# Interface substitutions in a minibinder against a GIY-YIG nuclease family protein

The target is a GIY-YIG nuclease family protein from Bacillales.

Target sequence: MREIDLLSFLDLFSSKVKGSLFLRGMKTNIETLRMDNSFIEEIKNECGIYYFIQDEQIVYVGRALPSVGLKSRILNQINAFGDTKWDTVINDNKTEIGVIIFEDFDQWYFISALEHFLIEKLERPIFNKRC

Starting binder sequence: QPSIETFWLSRNSDRASVLRLARKIAERYGAPSSRRHLVRLFRARGFSPDETERLVAEVHAEVLRRAARR

Computed backbone of the complex, before any changes:
């Protein structure tokens, strides 16, 4: 499953919500993220969904609730060494990281539902199989 | 080339809903600090550059008036 599939399922999820979800996407790669603070600075106060892309495949989907935030979750994931398979993801400079930012803070309670919806629709990305 | 891409994922929303969100953003980040976010929001929703500037100024003025009523 690729990023275009994730974005299509996100659109499907949004169509089921009364009113509008206010979402903004951002994407970077491991090399840029480790060399430059700009991505981290943009998300440091934001919450939502994050996802990892390796070789054009979605390999992991996670969530960051307002209490923890996207910055903390992403930094924890890219520093979670010790699993030889995951290490191949975070040591690959071309690995991409995307976020779906919930611009309306009052909509935070949709975040966990969207995470589970995306994991199911993407047929459980390889690193989500333990959920 | 910078490897940071920003894109909008929201469907079209009515003007009132966009303005409510704009006010929440301005209240959270403060009038001067929210400007870039508000410009990005209004332009992504199809507002012209001139209308975007008017709306940003209006939202900032409203937030400052509310803060003064404290």
């Amino acid at each position: 499953m690729r990023e275009i599939d994730l974005l299509s399922f996100l659109d499907l999820f949004s169509s089921k919500v009364k009113g509008s979800l206010f979402l903004r996407g951002m994407k970077t790669n491991i090399e840029t993220l480790r060399m430059d603070n700009s991505f981290i600075e943009e998300i440091k106060n934001e919450c939502g969904i994050y996802y990892f892309i390796q070789d054009e495949q979605i390999v992991y989907v996670g969530r960051a609730l307002p209490s923890v935030g996207l910055k903390s979750r992403i930094l924890n994931q890219i520093n979670a060494f010790g699993d030889t398979k995951w290490d191949t993801v975070i040591n690959d400079n071309k690995t991409e990281i995307g976020v779906i930012i919930f611009e309306d803070f009052d909509q935070w309670y949709f975040i966990s539902a969207l995470e589970h919806f995306l994991i199911e629709k993407l047929e459980r990305p390889i690193f989500n199989k333990r959920c | 080339q910078p490897s940071i891409e920003t894109f909008w994922l929201s469907r079209n929303s009515d003007r009132a809903s966009v303005l409510r969100l704009a006010r929440k953003i301005a209240e959270r980040y403060g009038a001067p600090s929210s400007r870039r976010h508000l410009v990005r929001l209004f332009r992504a929703r199809g507002f012209s550059p001139d209308e975007t500037e008017r709306l940003v100024a209006e939202v900032h003025a409203e937030v400052l008036r509310r803060a003064a009523r404290r």

Every structure and every judgment of binding here comes from computation rather than experiment.

## The end of the first helix and the strand

Y29R is a predicted gain for binding. Binder Tyr29, in the first helix, packs against target Phe105, whereas arginine forms a salt bridge with target Glu46, despite lying near target Arg24. The pose shifts: binder Glu5 pairs with target Arg24, and binder Ile4 leaves target Ser38 and Phe39. The new charge pairs plausibly outweigh the lost packing, and Y29R is carried forward.

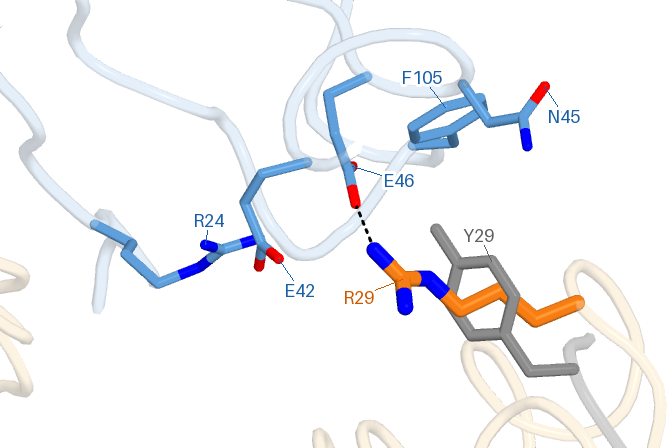
Y29R beside target Arg24, Glu46 and Phe105, with the old side chain gray, the new one orange and target residues blue. These views use one predicted model apiece and draw its polar contacts as dashes; the discussion ignores those that don't recur across predictions.

Relative to the best design so far, T6S with R28H is predicted to disfavor complex formation. In the binder's strand, Ser6 touches target Arg24 but lacks the backbone hydrogen bond from Thr6 to target Gly25. In the first helix, His28 keeps the packing of Arg28 on target Phe105 but loses its salt bridge to Glu46, as suits a shorter, mostly neutral side chain. Neither substitution is kept.

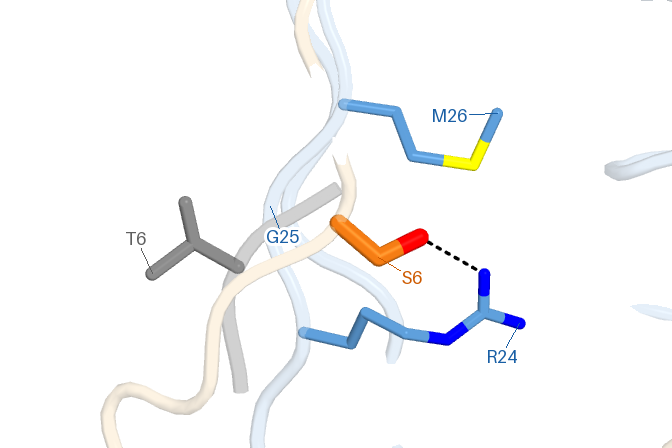
T6S near target Arg24, Gly25 and Met26.

W8Y and R28K together yield a looser binder in the model. Binder Trp8, in the strand, packs against target Leu7, Leu10, Leu23, Arg24, Gly25 and Ile100, and forms a backbone hydrogen bond with Leu23. In a shifted pose, the smaller tyrosine retains only Arg24. Binder Lys28 still touches target Phe105 but misses Glu46. Either loss could explain the decline, and the mutant is dropped.

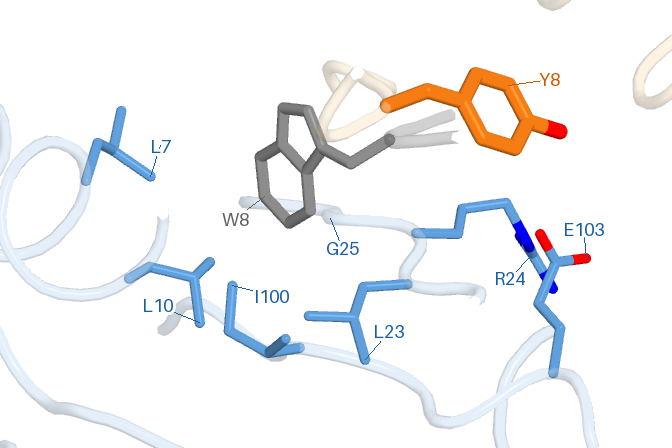
W8Y among target Leu7, Leu10, Leu23, Arg24 and Ile100.

## The helical faces and the loops

If we introduce L21M and H37R, we see looser predicted binding. Binder Leu21, in the first helix, rests on target Phe22, Glu103 and Asp104, while His37, in the second, packs on target Arg24 and hydrogen-bonds to Glu103. The mutant cannot be placed reliably, so its contacts are unknown, although a new positive charge beside target Arg24 may be unfavorable. It is set aside.

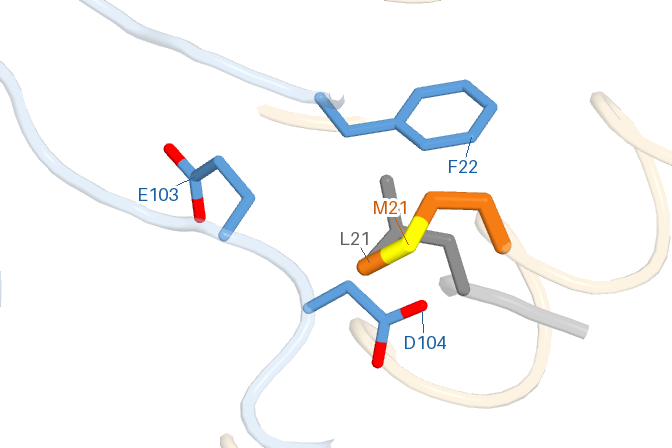
L21M beside target Phe22, Glu103 and Asp104.

Should the binder carry S13Q and S17K, its predicted affinity falls. Binder Ser13, in the loop after the strand, hydrogen-bonds to target Ser20; the longer glutamine bonds to the backbone of target Leu21 instead, and both touch Phe22. Helical position 17 only grazes the target with either side chain. Binder Trp8 also loses its backbone bond to target Leu23, suggesting a disturbed strand. Both serines stay.

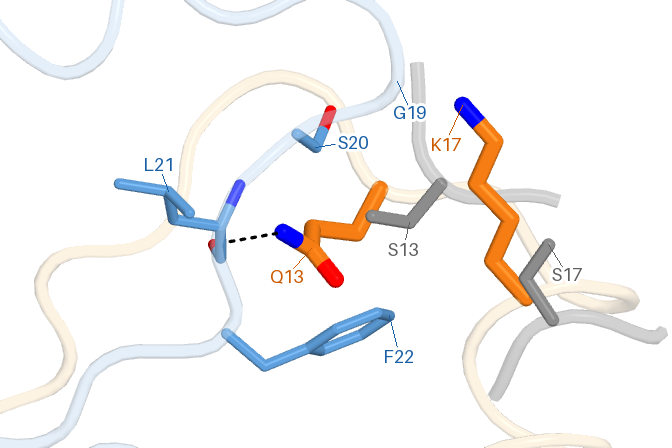
S13Q and S17K near target Gly19, Ser20, Leu21 and Phe22.

With S3T and L21E, predicted binding deteriorates sharply. No reliable pose emerges, and the mutant is discarded. Binder Ser3, near the amino terminus, only brushes target Met26, Lys27 and Phe39. Glutamate at binder position 21 is the likelier culprit, since it would bring negative charge toward target Glu103 and Asp104, but it is not tested alone.

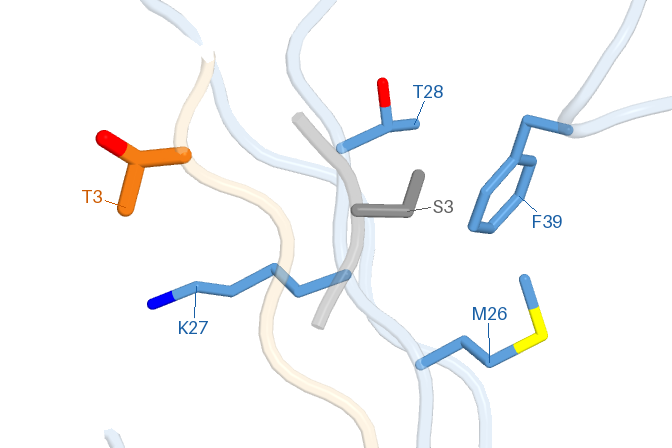
S3T, laid onto the earlier design's pose, near target Met26, Lys27 and Phe39.

The pair L21Q and H37F is a computed gain for binding. Binder Gln21 exchanges leucine's packing on target Phe22 and Glu103 for hydrogen bonds to Ser20, Asp104 and Gln107, a neutral amide suiting this polar rim. Binder Phe37 gives up histidine's hydrogen bond but packs against target Arg24 and Glu103. Elsewhere, binder Phe7 gains contact with target Phe22, and binder Arg11 pairs with target Asp11. The credit cannot be divided, and both substitutions are carried forward.

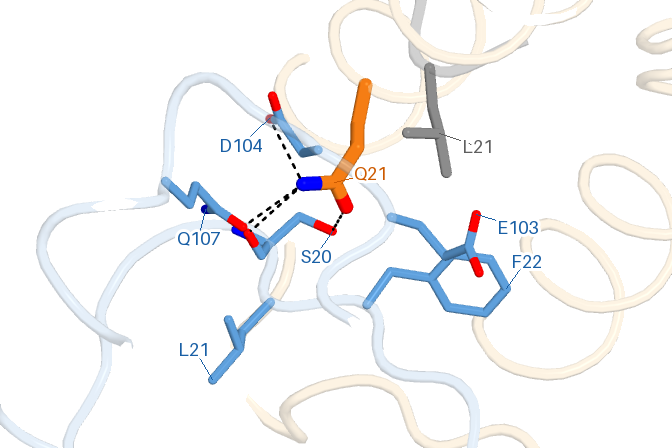
L21Q among target Ser20, Phe22, Asp104 and Gln107.

Compared with this new best design, S17A with R29K is predicted to disfavor complex formation strongly. Binder Ser17 packs on target Gly19, while alanine scarcely reaches Ser20. Binder Lys29 preserves the salt bridges that arginine now makes with target Glu46 and Glu103. The binder's loop loses contacts with target Asp11, Ser14 and Ser15, but others form elsewhere, so the contacts do not explain so large a drop. Neither substitution is retained.

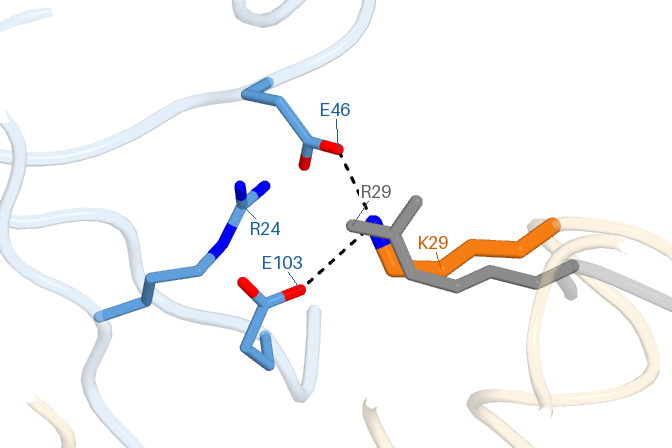
R29K beside target Arg24, Glu46 and Glu103.

## The strand and the second helix

T6S and F7T, applied to the binder's strand, yield a far looser predicted binder, with no dependable pose. In the best design so far, Thr6 bonds to the backbone of target Gly25, and Phe7 packs against target Phe22 and Arg24. A small, polar threonine probably cannot replace that aromatic surface, although the two effects are not separated. The mutant is dropped.

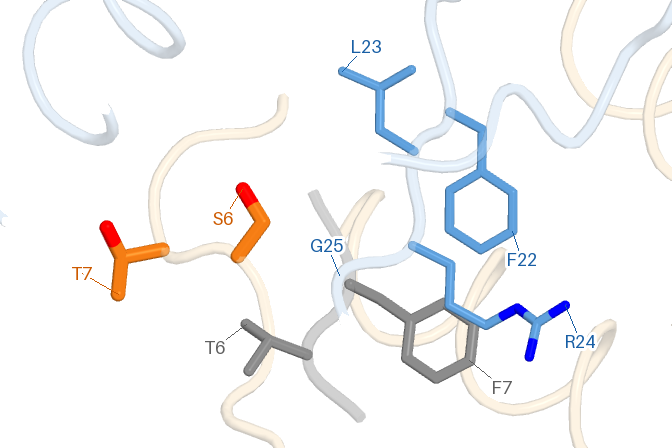
T6S and F7T, laid onto the earlier design's pose, near target Phe22, Arg24 and Gly25.

If we introduce T6S with F37R, the model gives much looser binding and no trustworthy pose. Besides altering the strand opposite target Gly25, the mutant removes the binder ring that lies against target Arg24 and Glu103. Arginine has now appeared at binder position 37 in two unsuccessful mutants, consistent with repulsion from target Arg24, though never alone. Phe37 stays.

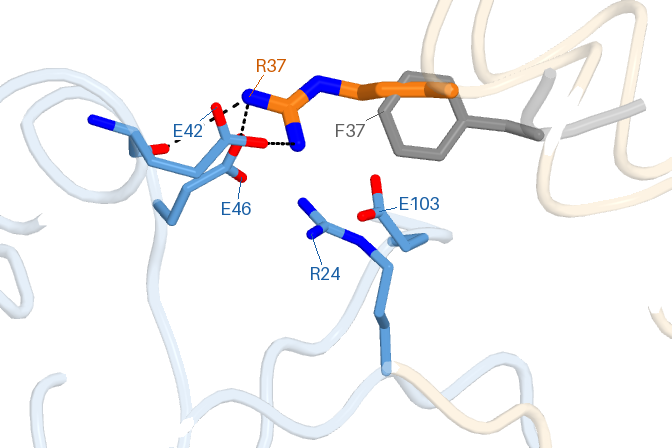
F37R near target Arg24, Glu42, Glu46 and Glu103.

Should the binder carry L9F and F37M, its expected affinity falls steeply. Binder Leu9, in the strand, fits against target Ser20 and Phe22, where phenylalanine may be too bulky. Methionine at binder position 37 is hydrophobic but offers target Arg24 no flat ring. Without a reliable pose these remain conjectures, and neither substitution is kept.

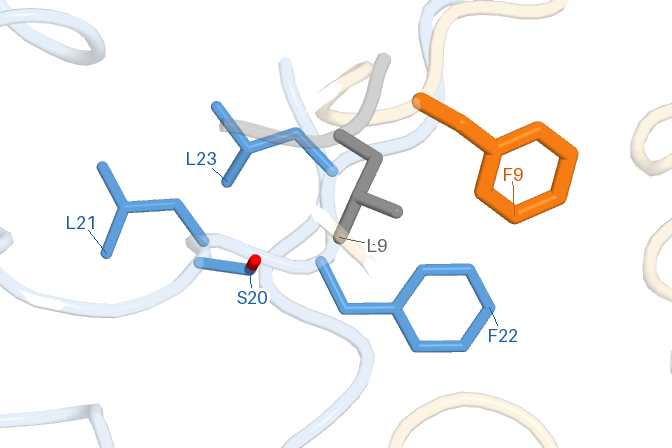
L9F beside target Ser20, Leu21, Phe22 and Leu23.

## The arginines and their partners

For R11Q with R28K, computed binding deteriorates greatly, and the complex cannot be modelled with confidence. Neutral glutamine cannot reproduce the salt bridge between binder Arg11, in the loop, and target Asp11. Binder Arg28 by now bridges target Glu46 and Glu103 while packing on Phe105, an arrangement that lysine's single amino group may not sustain. Both arginines remain.

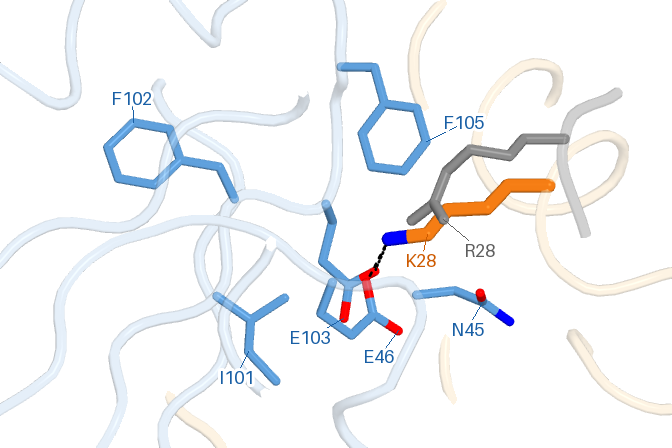
R28K near target Glu46, Glu103 and Phe105.

R29Y is a large predicted loss for binding. This reversion removes the charge with which binder Arg29 engages target Glu46 and Glu103, and leaves no credible pose. Because it stands alone, it supports the earlier inference that this acidic patch prefers arginine to a neutral ring. Arg29 is retained.

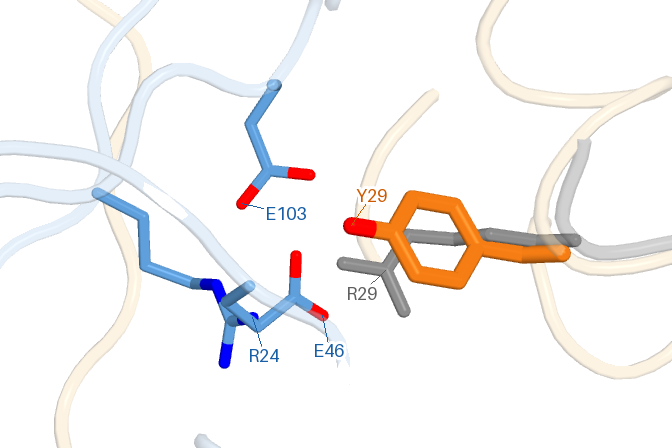
R29Y, laid onto the earlier design's pose, near target Arg24, Glu46 and Glu103.

Relative to the best design so far, F7I with R36L seems, in the model, to disfavor complex formation strongly. Isoleucine lacks the ring that binder Phe7 sets against target Phe22 and Arg24. Leucine would relieve the closeness of binder Arg36, in the second helix, to target Arg24, but would forfeit its salt bridge with Glu42. The pose is too uncertain to distinguish these effects, and the mutant is discarded.

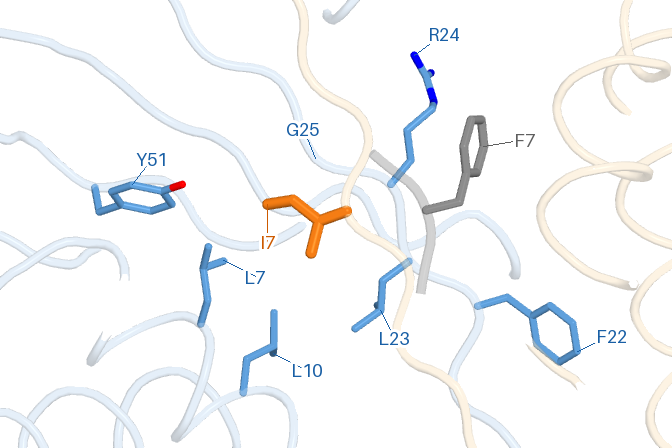
F7I near target Phe22, Leu23, Arg24 and Gly25.

## The strand and the face of the first helix

T6S and Q21I together yield a tighter predicted binder. Binder Ser6 keeps the backbone bond to target Gly25, which needs no particular side-chain group. Binder Ile21 surrenders glutamine's hydrogen bonds and packs on target Ser20 and Phe22, while binder Ser10 and Ser13 regain contact with Ser20. Hydrophobic packing on Phe22 may contribute, though neither substitution is isolated. Serine is evidently tolerated at position 6, which casts suspicion on its partners in earlier mutants. Both substitutions are carried forward.

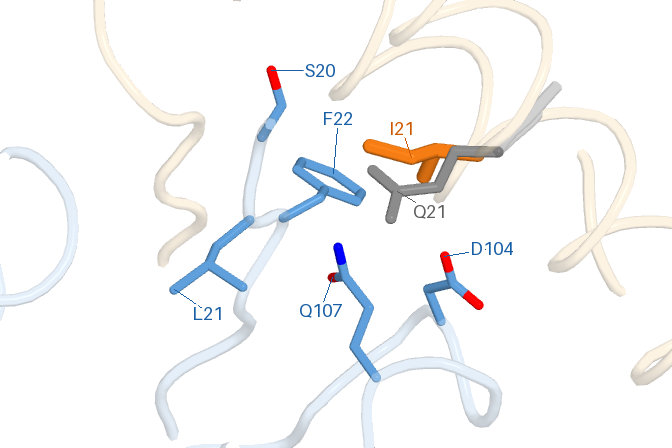
Q21I among target Ser20, Phe22, Asp104 and Gln107.

If we introduce E5W, we see far looser predicted binding. Binder Glu5, in the strand, forms a salt bridge with target Arg24, despite the nearby Glu42. Tryptophan packs on target Arg24 and Met26 but supplies no countercharge, and binder Phe7 and Trp8 lose contact with target Phe22 and Arg24, respectively. The charge pair apparently matters more than added bulk, so Glu5 stays.

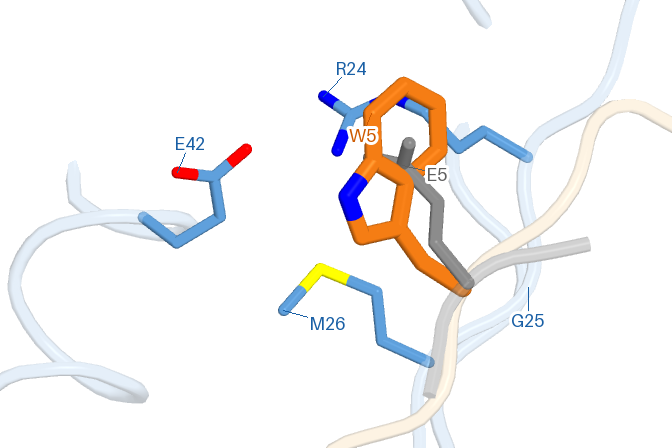
E5W beside target Arg24, Met26 and Glu42.

Should the binder carry F7T and R28H, its modelled affinity falls sharply, with no reliable pose. The mutant removes both the binder ring against target Phe22 and Arg24 and the arginine that bridges target Glu46 and Glu103. Either could suffice, and neither substitution is kept.

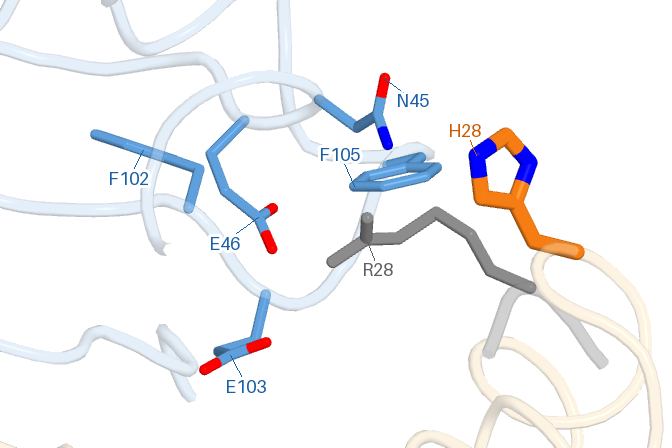
R28H near target Glu46, Glu103 and Phe105.

With R28H alone, predicted binding again deteriorates sharply, and no convincing pose is found. This substitution is therefore damaging even with binder Phe7 intact. Histidine probably lacks the reach and charge to engage target Glu46 and Glu103 while resting on Phe105. Arg28 is retained.

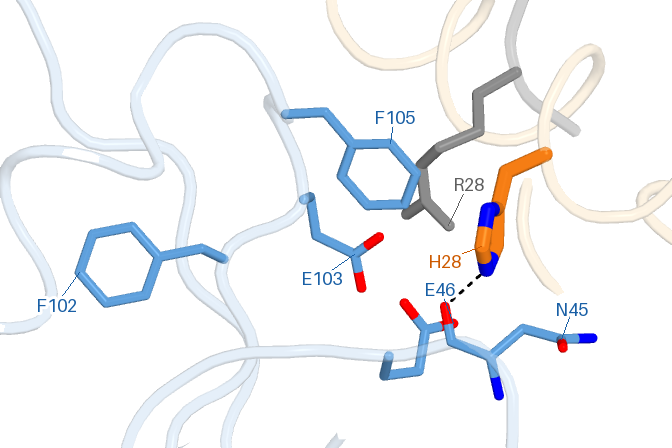
R28H beside target Asn45, Glu46, Glu103 and Phe105.

## The interface as a whole

The best design overall carries T6S, L21I (by way of glutamine), Y29R and H37F. It is predicted to bind far better than the starting design, with a confidently modelled interface.

Final binder sequence: QPSIESFWLSRNSDRASVLRIARKIAERRGAPSSRRFLVRLFRARGFSPDETERLVAEVHAEVLRRAARR

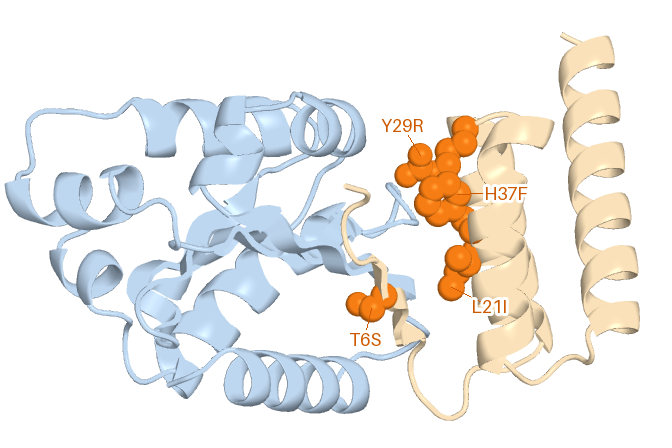
The final complex, with the target pale blue, the binder pale orange and side chains that differ from the start as orange spheres.

The predictions favor a binder strand that pairs with the backbone of target Leu23 and Gly25, with serine or threonine at position 6. Binder Trp8 covers the hydrophobic patch of target Leu7, Leu10 and Leu23, while Phe7, Leu9 and Ile21 gather around target Phe22. Position 21 also accommodates leucine or glutamine. Target Arg24 is best met by an acid at binder position 5 and aromatic rings at 7 and 37.

The target's acidic residues favor positive partners, above all binder Arg28 and Arg29 against Glu46 and Glu103. Binder Arg11, Arg20, Lys24 and Arg36 add salt bridges to target Asp11, Asp104, Asp106 and Glu42, respectively.

The clearest substitutions to avoid, each tested alone, are tryptophan at binder position 5, histidine at 28 and tyrosine at 29. More tentatively, because the evidence comes from paired substitutions, the predictions disfavor smaller side chains at 7 and 8, an acid at 21, lysine at 28 or 29, and arginine at 37.